Q: The target is a CENP-V/GFA domain-containing protein.

Target sequence: MVPEGETVEGGCLCGAIRYKLTGPTLYCTQCCCIDCQKATGTGHTTIIGIHRDQLDVAGSPKIYTTHGDTGGRVNRHFCGECGGRLYTSGDLPGPIVMVQAGSLDDPNVVTPSTVIYTKDATQWDRFDPALPAFPAMGKRSPEAQAALDEIKRRPVTTAVM

Starting minibinder: SRLYREIARLVRRRMKLITGKTYLVEVIPINGRLVAVVRDRNLELKYVIILDRVERVKGRLRLIVKEAFKVEEEETDPFLYQSFNQ

Predicted structure:
């Protein structure tokens, strides 16, 4: 993961688009959804979540926009000259952008901690079995539901404020 | 407790990074785990973060999250989960 205050660089294949990414990174995940497969031409992509102000882009990426199931925009930024995929922004992530880890000059500065949308995963794509994996959105565990029920029974006091 | 307030401040800061919003955070013990209870300014329960454990690394708190979710959804939230697990 990229620590607070540390800057790393990346860009597209041809060099027309460059960026600087400053930590802290919020997450690094492998996403197997169909859109990620089609957008990259691989079995999954690897994305790094950071606040939008932590990404400084030089050059003019092209944008391909789709809409998610809830109608929110998904903006995929890529190099118009070489096709290199750079980052995703959109309505659902709010202030977070998702940088393609493969566009880093040194991708080894990050390590994935989760795998998501495994319901779409191809049979030939393999992941570290120790990583937490989610089919899409997993149902809350019984323990989590019990904790929620207990929280709802407790009175809310001004001390919380 | 001092630890609970420190965890609450960490969670509040992280939630602002993730959502752009400021929340009210309380840490309470439930069923043998510390749980961060995240409410909006109207005191509506919005998020729950269930901790597996809390560690100190070089004097800073590291939160190991067991499960995290948005209350209005019946599902666990993998982006929220991984935002606290570093």
């Amino acid at each position: 993961m990229v620590p607070e205050g540390e800057t790393v660089e990346g860009g597209c294949l041809c060099g027309a688009i460059r960026y600087k990414l400053t930590g802290p990174t919020l997450y690094c995940t492998q996403c197997c959804c169909i859109d990620c497969q089609k957008a990259t031409g691989t079995g999954h992509t690897t994305i790094i979540g950071i606040h939008r102000d932590q990404l400084d882009v030089a050059g003019s990426p092209k944008i391909y926009t789709t809409h998610g199931d809830t109608g929110g925009r998904v903006n995929r930024h890529f190099c118009g000259e070489c096709g290199g995929r750079l980052y995703t922004s959109g309505d659902l992530p709010g202030p977070i952008v998702m940088v393609q880890a493969g566009s880093l000059d040194d991708p080894n500065v990050v390590t994935p901690s989760t795998v998501i949308y495994t319901k779409d995963a191809t049979q030939w794509d393999r992941f570290d079995p120790a990583l937490p994996a989610f089919p899409a959105m997993g149902k809350r565990s019984p323990e989590a539901q019990a904790a929620l029920d207990e929280i709802k029974r407790r009175p809310v006091t001004t001390a919380v404020m | 407790s001092r630890l609970y307030r420190e965890i609450a401040r960490l969670v509040r800061r992280r939630m602002k990074l993730i959502t752009g919003k400021t929340y009210l955070v309380e840490v309470i013990p439930i069923n043998g785990r510390l749980v961060a209870v995240v409410r909006d300014r109207n005191l509506e329960l919005k998020y729950v973060i269930i901790l597996d454990r809390v560690e100190r690394v070089k004097g800073r708190l590291r939160l190991i999250v067991k499960e995290a979710f948005k209350v209005e959804e019946e599902e666990t939230d993998p982006f929220l989960y991984q935002s606290f697990n570093q």

All structures and binding effects here are predicted by computer, not measured.

The first step mutates the binder from F to Y at position 69. What happens?

A: F69, on strand 4, rests against target R140, A144 and L148. Computed binding goes down. No reliable pose emerges, but the added hydroxyl may be unwelcome in this largely nonpolar spot.

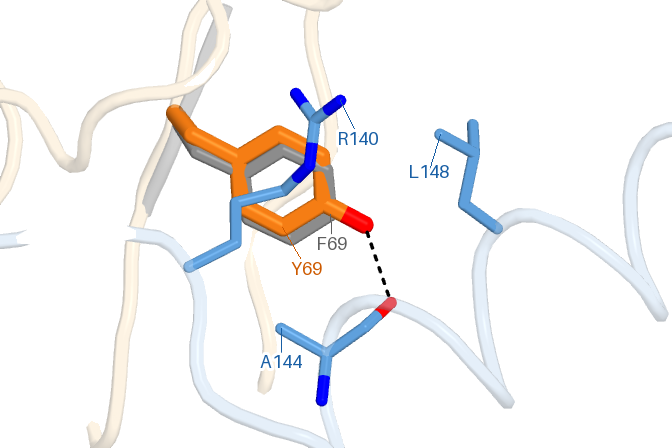
F to Y at position 69, with the old side chain gray, the new one orange, and target R140, A144 and L148 blue. The close-ups each come from a single predicted structure, whose polar contacts are dashed; the text goes by what most predictions agree on, which may be fewer bonds.

Q: What about R to Q at position 39 with S to A at position 83?

A: R39, on strand 2, contacts target V156, while S83, in helix 2, grazes target L26 and Y27. The pair lowers computed binding. Glutamine only brushes V156 and neighboring T157, alanine brushes L26, and binder P29 loses its backbone hydrogen bond to target R154. That loosening may matter, though neither mutation is isolated here.

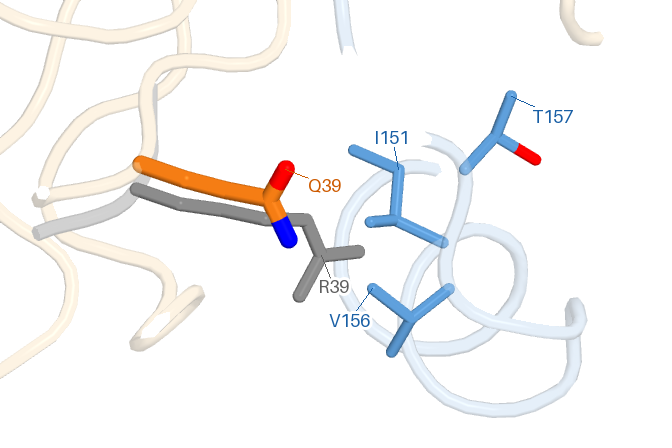
R to Q at position 39, near target I151, V156 and T157.

Q: And E to N at position 73 with Q to A at position 82?

A: Loop residue E73 has a backbone hydrogen bond to target R140. Q82, in helix 2, touches target Y27 and hydrogen-bonds to target T114. Computed binding goes up, making this the running best. Asparagine retains the backbone bond, alanine touches both partners without bonding, and binder F79 gains target M98. A smaller residue may let the helix settle, but either mutation could be responsible.

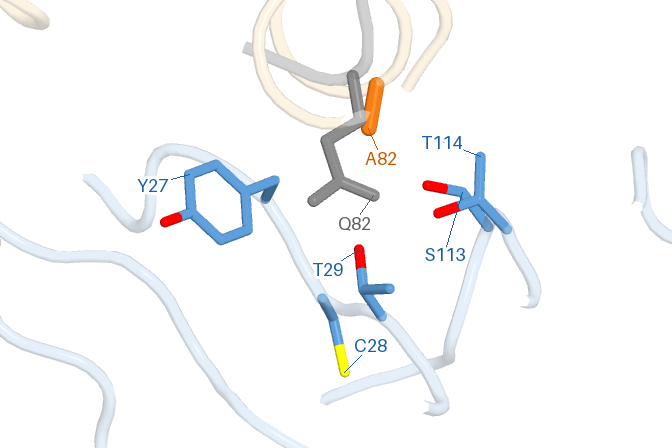
Q to A at position 82, near target Y27, T29 and T114.

Q: How does R to T at position 39 compare?

A: The arginine leans on target V156. Computed binding holds level, so the running best stands. Threonine still reaches V156, suggesting the charge is dispensable.

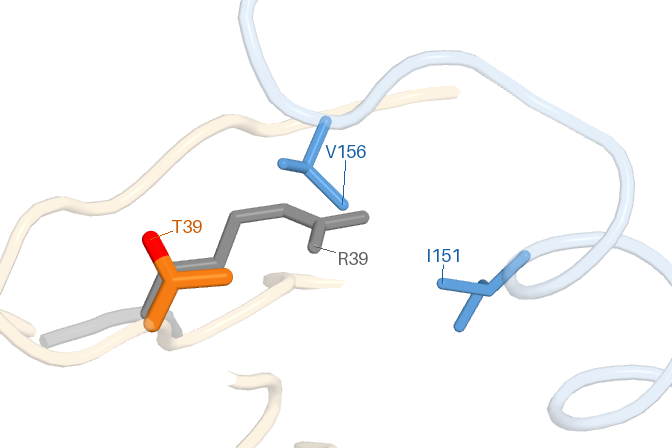
R to T at position 39, beside target I151 and V156.

Q: What of L to I at position 43 with E to M at position 67?

A: Loop residue L43 meets target V156. E67, on strand 4, touches target A144 and hydrogen-bonds to the backbone and side chain of target S141. Computed binding falls. Isoleucine keeps V156, and methionine lies against target E143 and A144. Losing the S141 bonds is a plausible cause, although both mutations could contribute.

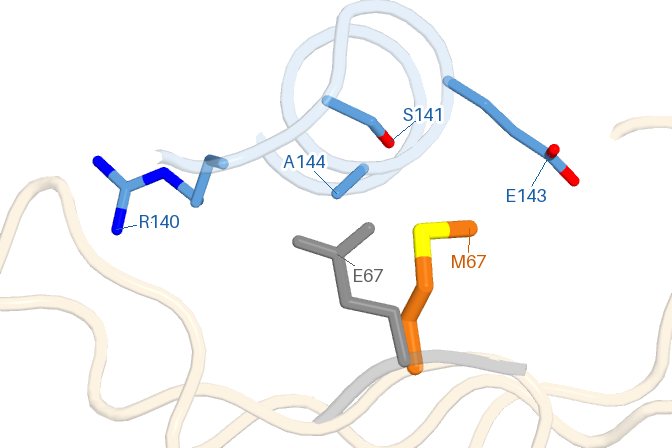
E to M at position 67, near target S141, E143 and A144.

Q: And R to Y at position 39 with F to G at position 79?

A: R39 contacts target V156, and F79, in helix 2, nestles among target Y27, M98 and I116. Computed binding goes down sharply. There is no dependable pose to inspect. Glycine removes the ring and may destabilize the helix, but the tyrosine could also hurt.

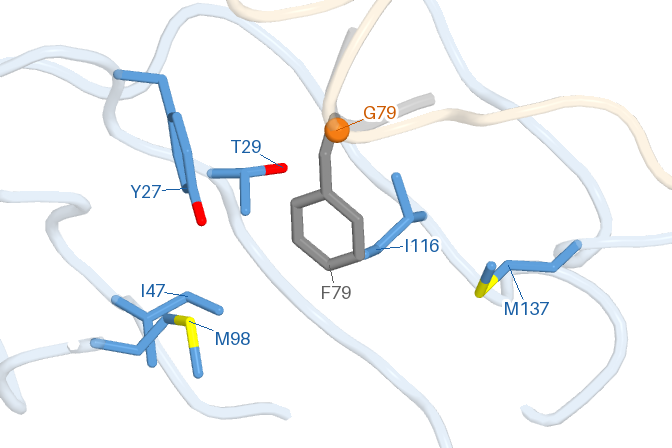
F to G at position 79, among target Y27, M98 and I116.

Q: What does F to D at position 79 do alone?

A: It replaces that same ring against target Y27, M98 and I116, and computed binding drops. Aspartate retains only Y27, probably because a short, charged side chain suits this hydrophobic patch poorly.

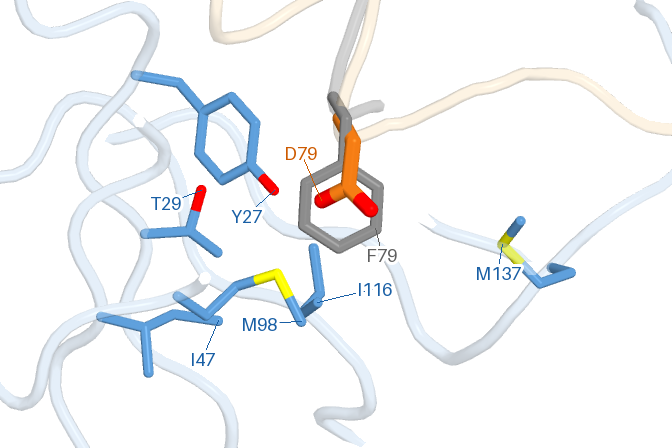
F to D at position 79, among target Y27, M98 and I116.

Q: And Y to D at position 81?

A: Y81, also in helix 2, spans target T114, P132 and F134. Computed binding goes down. Aspartate reaches only F134, suggesting that the ring's broad coverage matters.

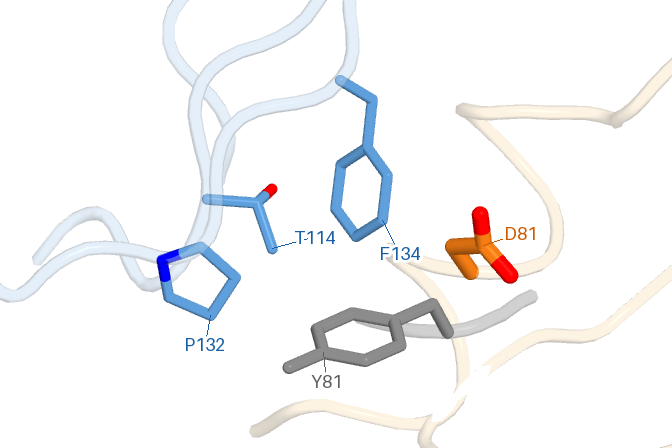
Y to D at position 81, beside target T114, P132 and F134.

Q: What follows from I to L at position 18?

A: I18, in helix 1, skims target L26, P95 and I96. Computed binding rises, and the mutation joins the running best. Leucine fits against target L26 and Y27, while binder S83 gains a hydrogen bond to the L26 backbone. Moving the side chain's branch outward seems to improve the fit.

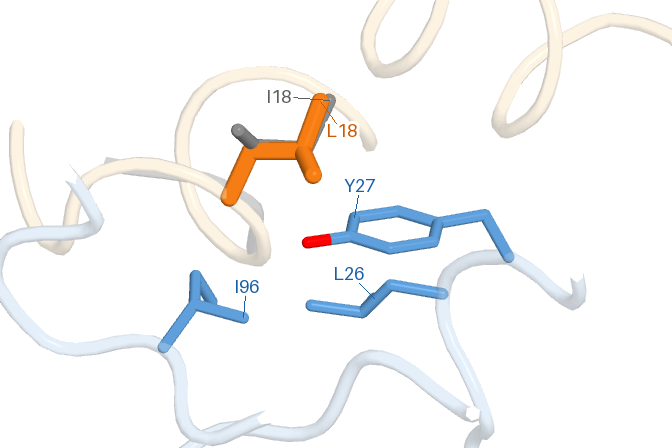
I to L at position 18, near target L26, Y27 and I96.

Q: How about R to L at position 41?

A: This loop arginine has no lasting contact with the target. Computed binding is about the same, and the mutation is left behind. Leucine finds no partner either, which probably explains it.

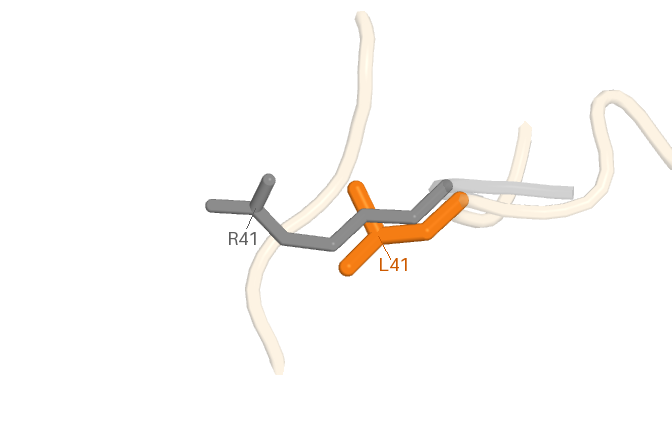
R to L at position 41, with no target residue close enough to show.

Q: And K to Q at position 70?

A: K70, on strand 4, only grazes target R140. Computed binding hardly moves, so lysine stays. Glutamine's contact is just as faint, suggesting a peripheral position.

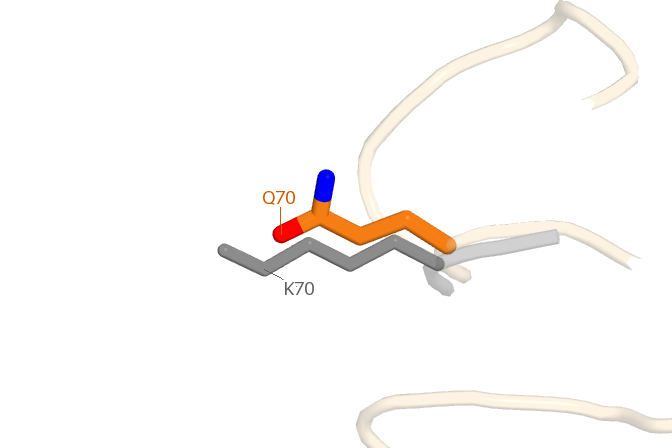
K to Q at position 70, with no target residue near enough to draw.

Q: What about R to I at position 13 with E to K at position 67?

A: R13, in helix 1, forms a salt bridge with target E4, and E67 bonds to target S141 and touches target A144. This step sends computed binding far down. Isoleucine has no stable contact, and lysine merely brushes S141. Either loss could matter, and a new salt bridge from binder K66 to target E143 apparently cannot compensate.

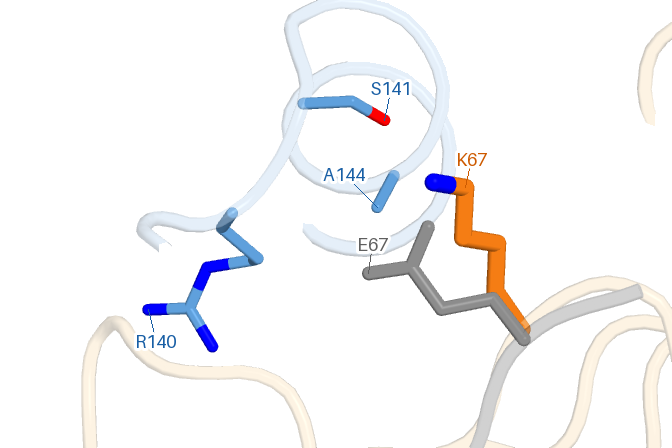
E to K at position 67, near target R140, S141 and A144.

Q: And E to Q at position 26?

A: Binder E26, on strand 1, has no consistent partner in the running best. Computed binding is essentially unchanged, and glutamate stays. Glutamine reaches target V160, a contact that seems to add little.

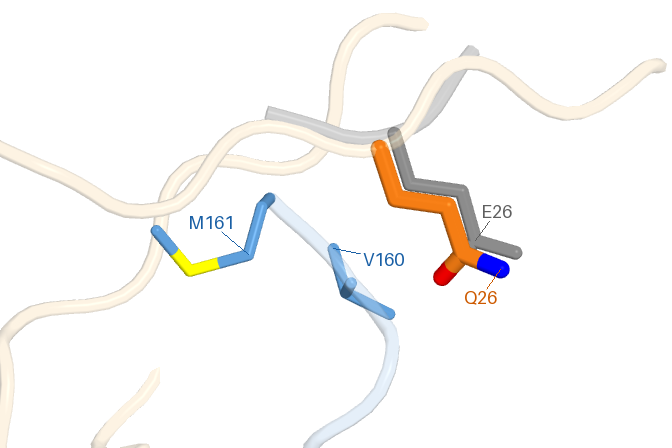
E to Q at position 26, near target V160 and M161.

Q: What happens with A to L at position 82?

A: The alanine sits against target T114. Computed binding drops steeply. Leucine touches target Y27, T29 and T114, but binder P78 loses target I116 and F134, and binder L18 loses Y27. The extra bulk probably props helix 2 away from the surface.

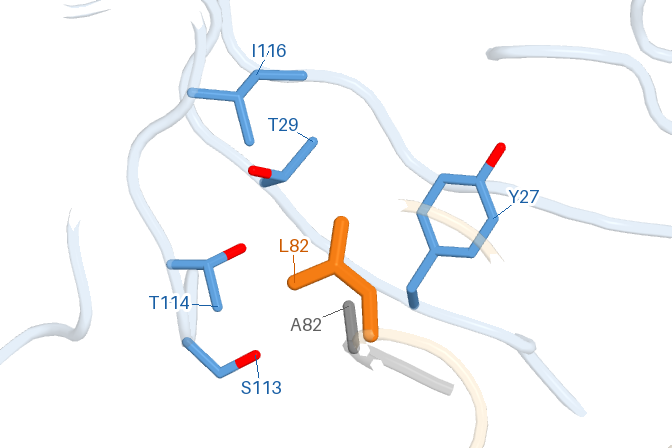
A to L at position 82, among target Y27, T29, T114 and I116.

Q: And I to K at position 30?

A: I30, on strand 1, lies along target helix residues A147, E150 and I151. Computed binding goes down. Lysine forms a salt bridge with E150 but gives up the nonpolar neighbors, and binder P29 loses its bond to target R154. The charge pair seems a poor trade for that packing.

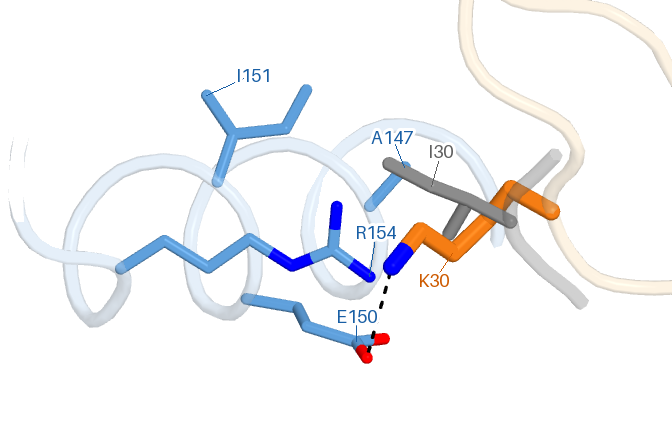
I to K at position 30, near target A147, E150, I151 and R154.

Q: How does L to Q at position 18 fare?

A: The leucine contacts target L26 and Y27. Replacing it lowers computed binding. Glutamine keeps only L26, and binder S83 loses its bond to that residue's backbone. A polar amide likely matches this greasy surface less well.

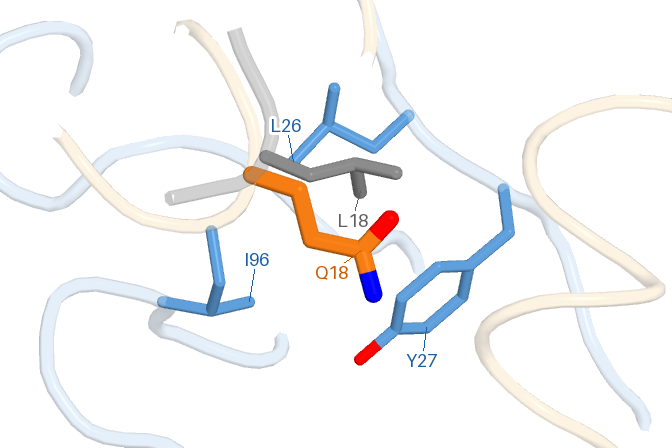
L to Q at position 18, near target L26, Y27 and I96.

Q: And S to A at position 83 by itself?

A: S83 now hydrogen-bonds to the backbone of target L26 and rests on target Y27. Computed binding goes up by a large margin, giving a new running best. Alanine only skims those residues, and some contacts disappear, including binder A82 with target T114. However, binder T76 and Y81 gain hydrogen bonds to the backbones of target G138 and A133, respectively, and binder P78 gains target Y117.

Alanine favors helices and may help helix 2 reseat. Its earlier pairing may have suffered from the glutamine at position 39, or from lacking the mutations adopted since.

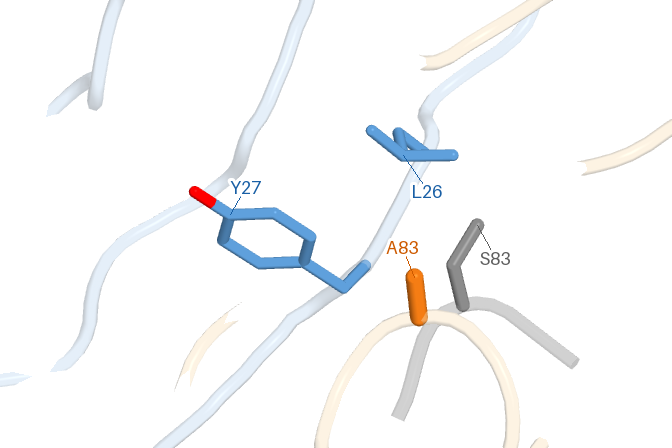
S to A at position 83, beside target L26 and Y27.

Q: Which design is best overall?

A: It carries I to L at position 18, E to N at position 73, Q to A at position 82 and S to A at position 83. Its computed binding is far above the start, with a confidently predicted interface.

Final sequence: SRLYREIARLVRRRMKLLTGKTYLVEVIPINGRLVAVVRDRNLELKYVIILDRVERVKGRLRLIVKEAFKVENEETDPFLYAAFNQ

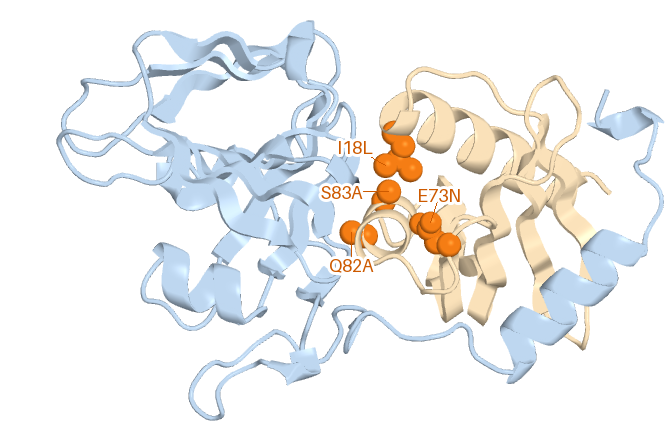
The final complex, with the target pale blue, the binder pale orange and the mutated side chains as orange spheres.

Q: What does this target want from a binder?

A: The predictions favor aromatic rings at binder positions 79 and 81, covering the target surface around Y27, M98, I116 and F134, with small alanines at 82 and 83. They also favor leucine at 18 against target L26, isoleucine at 30 and phenylalanine at 69 along the target helix bearing L148 and I151, and probably glutamate at 67 for bonding to target S141.

They argue against charge at 30, 79 or 81, added polarity at 18 or 69, and bulk at 82, even when it makes more local contacts.